The nanobody studied here covers a mostly β-strand surface of frataxin from Hexamita inflata, along with neighbouring loops and a short helical stretch. Every structure is a model, and each effect on binding comes from a computed assessment of the interface rather than an experiment.

Target sequence: MNSHVCKCEPFTAIADKCLEEVTKYIDKKLPDAETKESHGVFAFKTDAGEFVLNRQVPEKQMWLSSPVSGPSHFDYVQNRFYEKNKKIGLSELLEKEIDQILKQ

Starting nanobody: DVQLVESGGGLVQPGGSLRLSCAASESISNIILLAWYRQGPGEQRELVAVITDEGITDYADSVKGRFTISRDNAKNMVYLLMSNLRPEDTAVYYCNRESRDPWGQGTQVTVSS

A model of the two together, with the target as the first chain:
Amino acid sequence: MNSHVCKCEPFTAIADKCLEEVTKYIDKKLPDAETKESHGVFAFKTDAGEFVLNRQVPEKQMWLSSPVSGPSHFDYVQNRFYEKNKKIGLSELLEKEIDQILKQ
Amino acid sequence: DVQLVESGGGLVQPGGSLRLSCAASESISNIILLAWYRQGPGEQRELVAVITDEGITDYADSVKGRFTISRDNAKNMVYLLMSNLRPEDTAVYYCNRESRDPWGQGTQVTVSS
Repeated sequence: MNSHVCKCEPFTAIADKCLEEVTKYIDKKLPDAETKESHGVFAFKTDAGEFVLNRQVPEKQMWLSSPVSGPSHFDYVQNRFYEKNKKIGLSELLEKEIDQILKQ
Repeated sequence: DVQLVESGGGLVQPGGSLRLSCAASESISNIILLAWYRQGPGEQRELVAVITDEGITDYADSVKGRFTISRDNAKNMVYLLMSNLRPEDTAVYYCNRESRDPWGQGTQVTVSS
């Protein structure tokens, strides 16, 4: 007899899935880019400079260092990572900035 | 695995400055991201600053413009220069790579008049 099970994904699982999705996106959009990976960190180089995406467990945030827009700190809200001060999602910001780099 | 040992803490008056040091037991040249964290009395550990292997930095809003993180790969050192210190900066400060166990003992910073 199955009881009710509360399935609360830990932040690290959510963040690691996010890192995996970004890695796949960058591999597709920038197949020749130099990338670096470490536990909880993904970095890739573009003509504009190096992007570094990392999870920050104490803050429950994803932190992005972008050579285009500078630092961004994303909270996990409503099943997505969102930067409240810039009012932009992580995926939206990356797509916008990578598209800008590719048009140059 | 790399051991990171913090030092340089102490008692300082509000508005003062202090430089923290973090000595690594092995080369940090290939560590993509290093960071300073802090934990105040009765609080959870919080991120203060990060620095990438290429020297790009980022800061928590509460310390931006007052703190500067740096790394010296040749000396296997990470630094945190703290300026214009406030009582709310009182905490044990920790150096770590990507919030991993084990944590060092930290170094106590106390800002009090």

Residues are numbered sequentially along each chain, not by an antibody scheme. All changes are in the nanobody, and each design is built on and compared with the reference, the best design so far.

## Design 1

Problem: How does p.Glu54Asp/p.Glu98Lys/p.Ser99Glu compare with the starting nanobody?

Solution: It underperforms badly in silico. In the reference, Glu54 of CDR2 forms a salt bridge with target Lys45, while in CDR3 Glu98 rests on target Val41 and Ser99 grazes target Pro58. The variant shortens one acid, reverses a charge and adds another. It cannot be placed reliably, and no single change can be blamed.

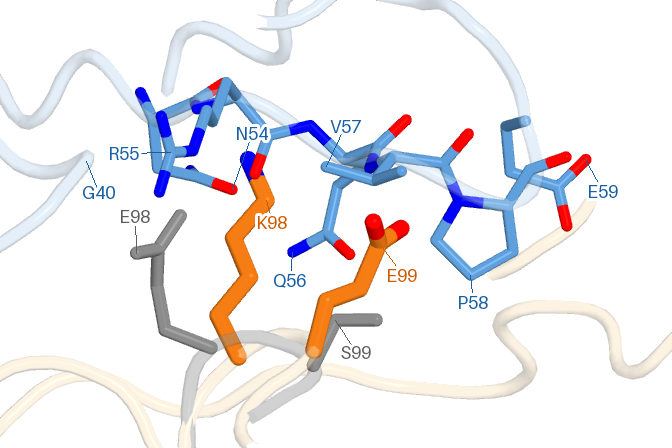
The p.Glu98Lys/p.Ser99Glu changes are laid onto the reference pose near target Arg55, Gln56 and Pro58, with old side chains gray, new ones orange and target residues blue. Only one of the repeated predictions is pictured each time, with dashes for its possible hydrogen bonds; the discussion ignores those that don't recur across predictions.

## Design 2

Problem: What does p.Ile56Asn do in CDR2?

Solution: Predicted affinity rises, and this design becomes the reference. Both isoleucine and asparagine only brush target Ser65, so the contacts do not explain the gain.

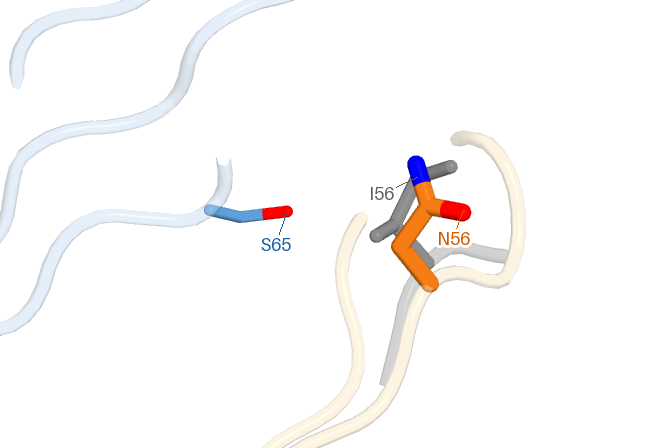
The p.Ile56Asn change is shown beside target Ser65.

## Design 3

Problem: What follows from p.Asp53Tyr, also in CDR2?

Solution: The design ranks far worse. Asp53 forms a salt bridge with target Lys36, despite lying near the like charge of target Glu50. Tyrosine removes the charge and adds a bulky ring, and either could explain why no dependable pose emerges.

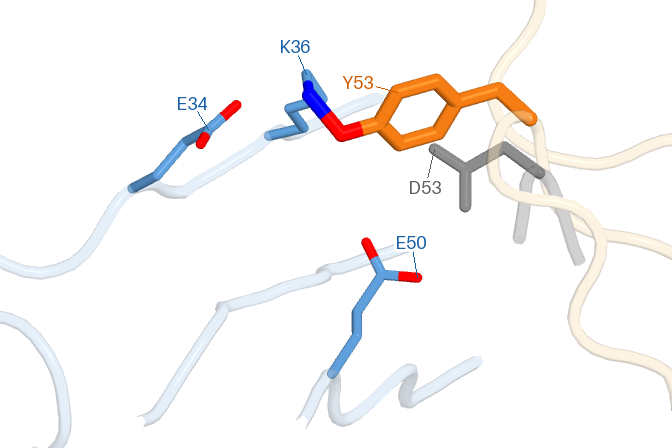
The p.Asp53Tyr change is shown with target Glu34, Lys36 and Glu50.

## Design 4

Problem: How does p.Ile32Leu/p.Glu54Arg/p.Glu98Arg fare?

Solution: Predicted affinity falls sharply. In the reference, Ile32 of CDR1 nestles among target Lys36, Glu37, Val41 and Val52, Glu54 pairs with target Lys45, and Glu98 hydrogen-bonds to target Ser38. Leucine branches differently, and Arg54 would bring positive charge toward a lysine. Both are plausible costs, but the variant's placement is too uncertain to tell.

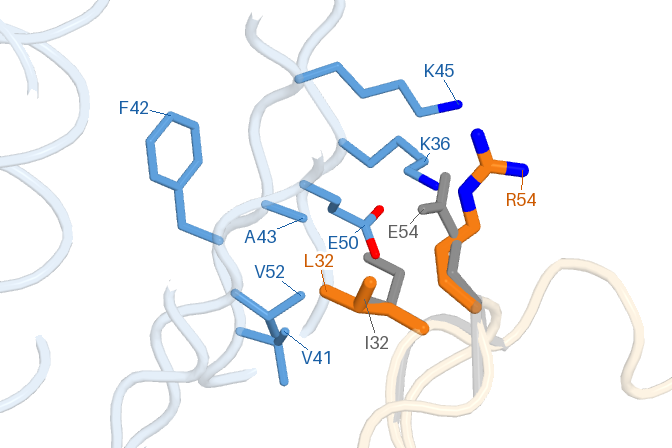
The p.Ile32Leu/p.Glu54Arg changes are overlaid on the reference pose near target Lys36, Val41, Lys45 and Glu50.

## Design 5

Problem: What is the effect of p.Asp58Ser in CDR2?

Solution: The modelled interaction gets weaker. Asp58 lies against target Trp63, Pro71 and His73 and hydrogen-bonds to the histidine. Serine keeps that bond and still touches Trp63 and Pro71, but no longer sits snugly against His73. The shorter side chain probably fills the site less well.

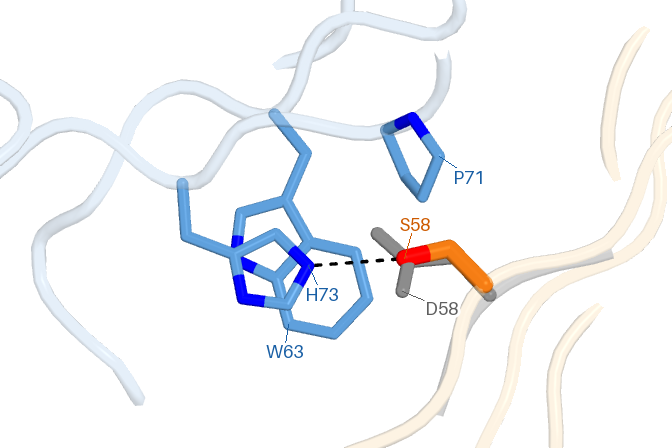
The p.Asp58Ser change is shown among target Trp63, Pro71 and His73.

## Design 6

Problem: What happens next door with p.Tyr59Leu?

Solution: The ranking is essentially unchanged, and the reference stays. Either residue makes only glancing contact with target Trp63 and His73, which suggests that the aromatic ring contributes little.

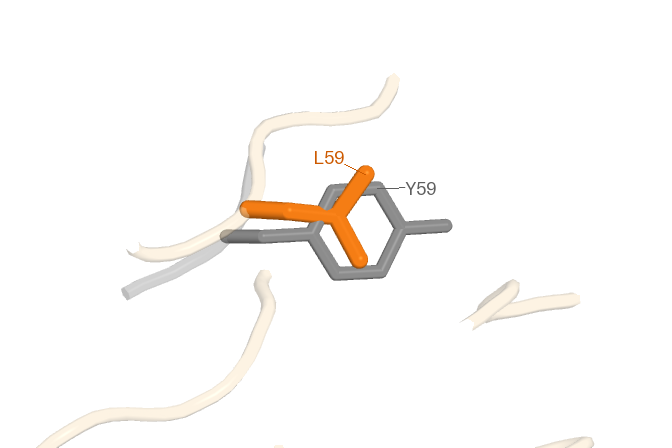
The p.Tyr59Leu change is shown with no target residue close enough to be drawn.

## Design 7

Problem: How does p.Leu33Ser/p.Thr52Asn/p.Asp53Asn compare?

Solution: It is expected to hurt greatly. In the reference, Leu33 of CDR1 leans on target Asn54, Thr52 of CDR2 meets target Val52, and Asp53 pairs with target Lys36. The changes strip away nonpolar surface and the charge needed for that salt bridge. No reliable complex results, and their separate effects are unknown.

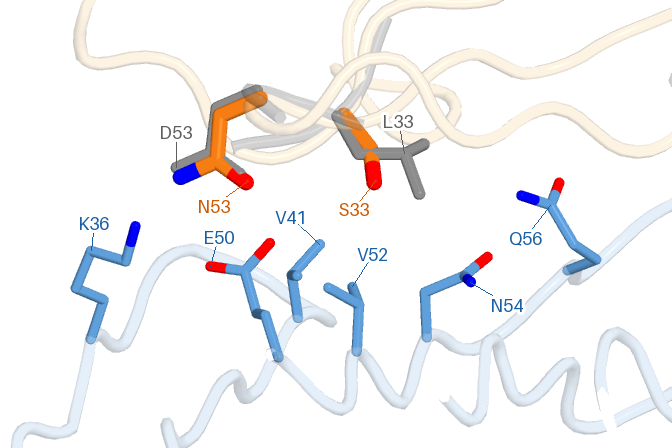
The p.Leu33Ser/p.Asp53Asn changes are set on the reference pose near target Lys36, Val52 and Asn54.

## Design 8

Problem: What does p.Thr52Leu do on its own?

Solution: It underperforms in silico. Like threonine, leucine contacts target Val52, but the binder's Ile32 now loses touch with that valine. Ser99 gains contact with target Val57, including a hydrogen bond to its backbone, without making up the difference. The larger side chain may nudge the nanobody out of its best fit.

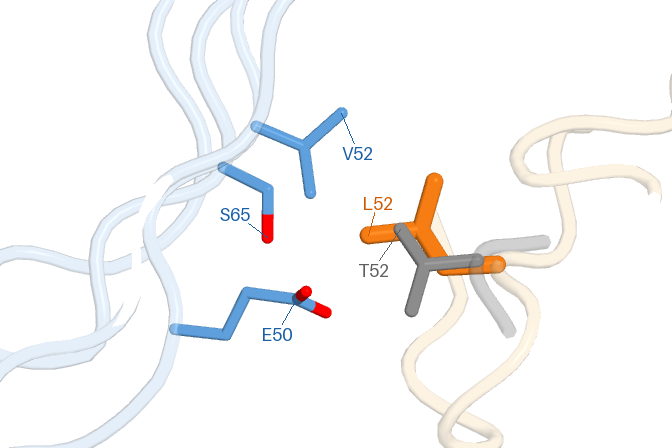
The p.Thr52Leu change is shown with target Glu50, Val52 and Ser65.

## Design 9

Problem: Where does p.Ile32Arg/p.Glu98Gln/p.Ser99Gly rank?

Solution: It ranks far worse. Arginine puts a long, charged side chain where Ile32 meets target Lys36, Val41 and Val52, which looks a poor match. However, Glu98, the partner of target Ser38, also loses its charge, and Ser99, which has no lasting contact, becomes a flexible glycine. With no trustworthy pose, the cause stays open.

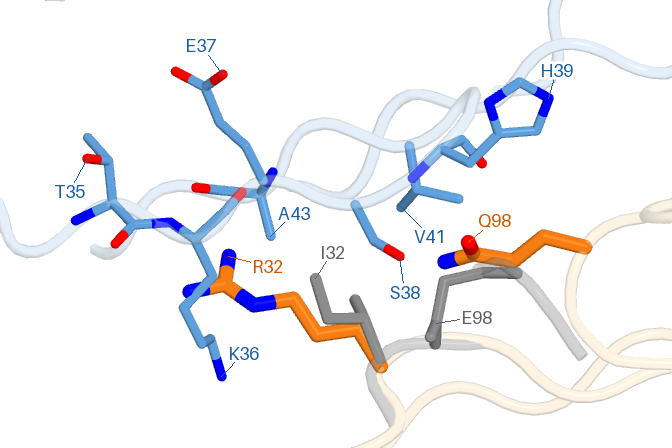
The p.Ile32Arg/p.Glu98Gln changes are superimposed on the reference pose near target Lys36, Glu37, Ser38 and Val41.

## Design 10

Problem: What comes of p.Asn56Met/p.Glu98Gln/p.Ser99Ala?

Solution: The modelled interaction gets stronger, and all three changes pass into the new reference. Where Asn56 only skimmed target Ser65, the longer methionine settles against Ser65 and Ser66. Gln98 stays on target Val41 and trades the hydrogen bond with target Ser38 for one to the backbone of target Arg55. Ala99 reaches target Pro58. Any of these could contribute, and Gln98, also present in design 9, is evidently acceptable in this company.

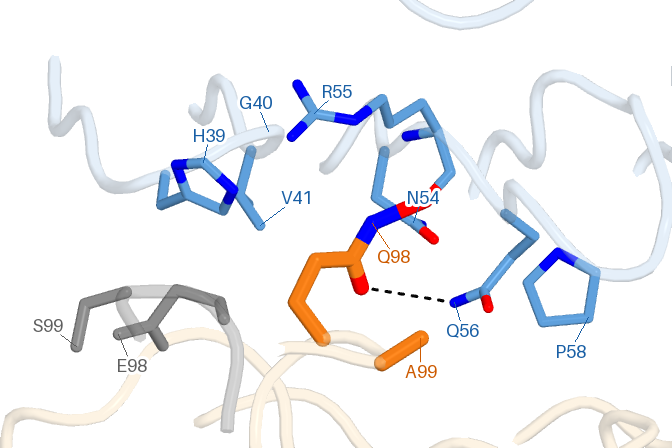
The p.Glu98Gln/p.Ser99Ala changes are shown with target Val41, Arg55 and Pro58.

## Design 11

Problem: What does p.Glu54Asp do alone?

Solution: Predicted affinity falls steeply. Glu54 bridges to target Lys45 and lies along target Glu50. Aspartate keeps the charge but is one carbon shorter, and the nanobody no longer finds a convincing pose. It may fall short of the lysine while still facing repulsion from Glu50. This change could also account for the result of design 1.

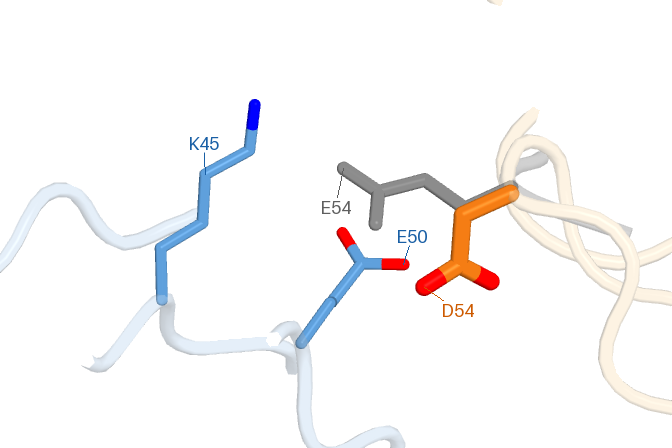
The p.Glu54Asp change is laid onto the reference pose beside target Lys45 and Glu50.

## Design 12

Problem: How does the nanobody respond to p.Ile32Val?

Solution: The modelled interaction gets much weaker. Valine retains contact with target Lys36 and Val52 but loses Glu37 and Val41. It lacks just one carbon, so the full reach of isoleucine appears necessary to span this patch.

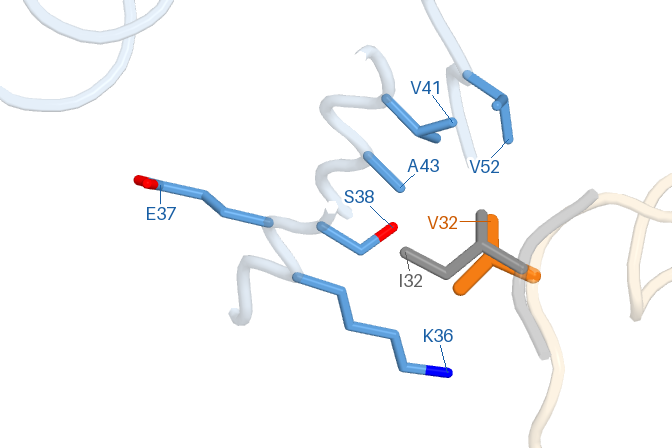
The p.Ile32Val change is shown among target Lys36, Glu37, Val41 and Val52.

## Design 13

Problem: What is the outcome of p.Ile32Val/p.Thr52Ser/p.Glu54Tyr?

Solution: It underperforms by a wide margin in silico. Val32 touches target Lys36, Ser38 and Val41 but misses Glu37 and Val52, and Ser52 scarcely reaches that valine either. Tyr54 gives up the salt bridge with target Lys45, though it hydrogen-bonds to target Glu34 and Lys36. Elsewhere, Leu33 gains target Val41 and Asp58 loses target Pro71. Since Val32 is costly alone, the other changes cannot be judged, except that they do not rescue it.

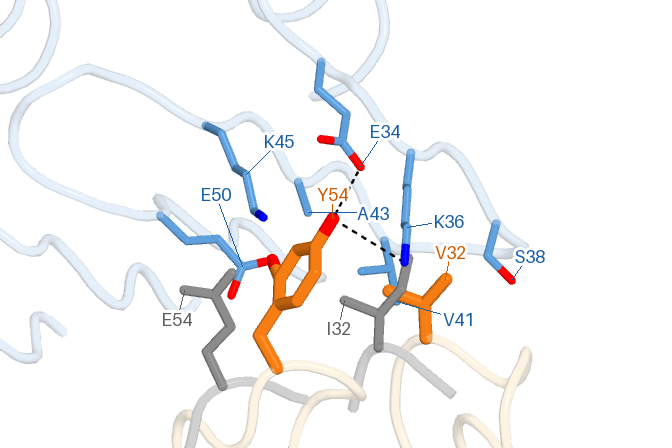
The p.Ile32Val/p.Glu54Tyr changes are shown with target Glu34, Lys36, Val41 and Lys45.

## Design 14

Problem: How does p.Thr52Val/p.Gln98Tyr/p.Ala99Val perform?

Solution: It ranks far below the reference. Valine removes the hydroxyl of Thr52 beside target Val52. In CDR3, bulkier residues replace Gln98, which bonds to the backbone of target Arg55, and Ala99, which touches target Pro58. Crowding is possible, but the model yields no credible arrangement in which to check.

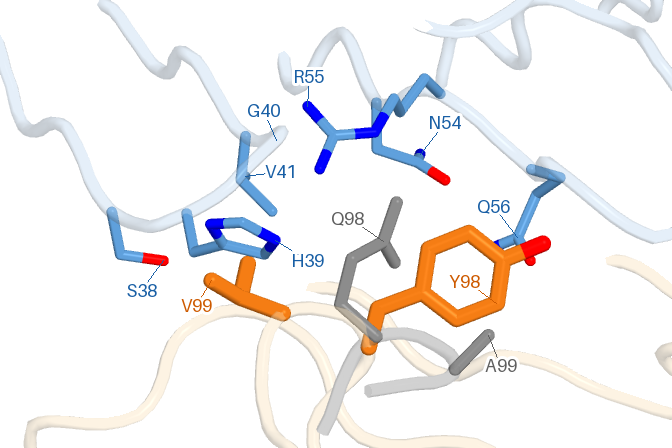
The p.Gln98Tyr/p.Ala99Val changes are placed on the reference pose near target Val41, Asn54 and Arg55.

## Design 15

Problem: What does p.Arg100Ser do in CDR3?

Solution: Predicted affinity holds about level, and the reference is kept. Arg100 rests against target His39, whereas serine only grazes target His39 and Arg55. The arginine's contact seems dispensable.

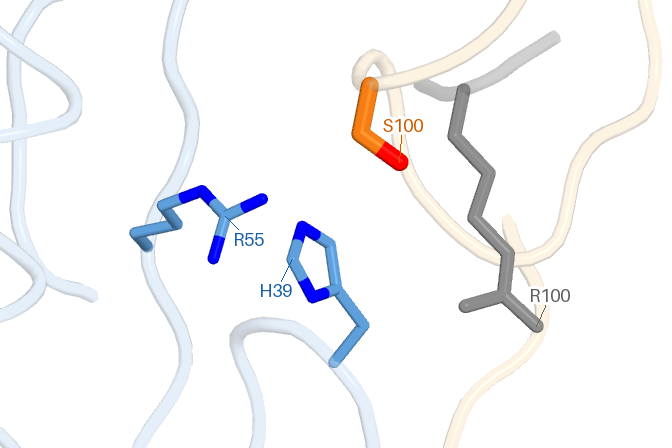
The p.Arg100Ser change is shown with target His39 and Arg55.

## Design 16

Problem: Where does p.Leu33Ile/p.Glu54Gln/p.Tyr59Phe stand?

Solution: It ranks about the same and is not carried forward. Ile33 keeps target Asn54 and adds Val41 and Val52. Gln54 stays against target Glu50, shedding both the repulsion there and the salt bridge with target Lys45. Phe59 remains peripheral. Meanwhile, Gln98 gains a hydrogen bond to the backbone of target Gly40, and Ile32 loses target Glu37. Gains and losses may cancel, but the Lys45 bridge is not indispensable in this setting. Alongside design 11, this suggests that length matters more than charge at position 54.

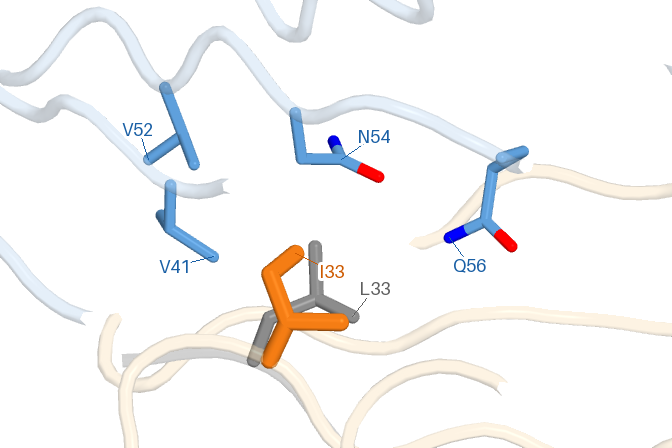
The p.Leu33Ile change is shown with target Val41, Val52 and Asn54.

## Design 17

Problem: What results from p.Asp58Asn/p.Ala99Asp/p.Arg100Gly?

Solution: It strongly outperforms the reference in silico and replaces it. Asn58 keeps contact with target Trp63 and Pro71 and the hydrogen bond to His73, though it lies less closely against that histidine. Its amide can donate hydrogen bonds, and it adds one to the backbone of target Leu64. Asp99 leaves target Pro58 for His39 and a salt bridge with target Arg55, while Gly100 gives up the arginine's contact with His39.

The rest of the interface adjusts. Leu33 gains target Val41, and the backbone of Tyr59 bonds to target His73. In the framework, Leu47 switches its backbone hydrogen bond from target Glu59 to Gln56, and Tyr37 loses target Gln56 and Pro58. The new polar pairings plausibly drive the gain, but none is tested alone.

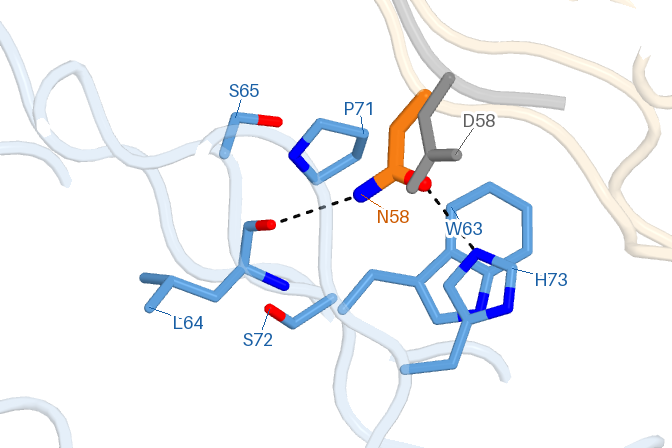
The p.Asp58Asn change is shown with target Trp63, Leu64, Pro71 and His73.

## What the predictions favor

Design 17 is the best overall. It has a confidently modelled interface and ranks far better than the start, from which it differs by p.Ile56Met/p.Asp58Asn/p.Glu98Gln/p.Ser99Asp/p.Arg100Gly.

Final nanobody: DVQLVESGGGLVQPGGSLRLSCAASESISNIILLAWYRQGPGEQRELVAVITDEGMTNYADSVKGRFTISRDNAKNMVYLLMSNLRPEDTAVYYCNRQDGDPWGQGTQVTVSS

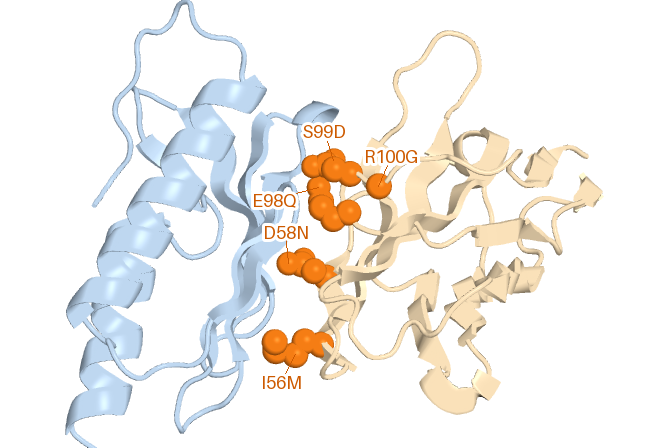
The whole final complex is shown with the target pale blue, the binder pale orange and the side chains that differ from the start as orange spheres.

The predictions favor isoleucine at binder position 32, spanning target Lys36 to Val52, with leucine or isoleucine at 33. In CDR2 they favor a compact threonine at 52 against target Val52, aspartate at 53 for target Lys36, and a side chain of glutamate's length at 54, near target Lys45 and Glu50. Framework Leu47 and CDR2 Val50 provide nonpolar cover for target Trp63 and are never varied.

With support only from combined changes, they also favor methionine at 56 over target Ser65, asparagine at 58 bonding to target Leu64 and His73, and glutamine at 98 with aspartate at 99 to engage the backbone and charge of target Arg55. The side chains at 59 and 100 appear more forgiving.

The changes to avoid, on these predictions, are shortening Ile32, Glu54 or the residue at 58, enlarging Thr52, and replacing Asp53 with a bulky neutral ring.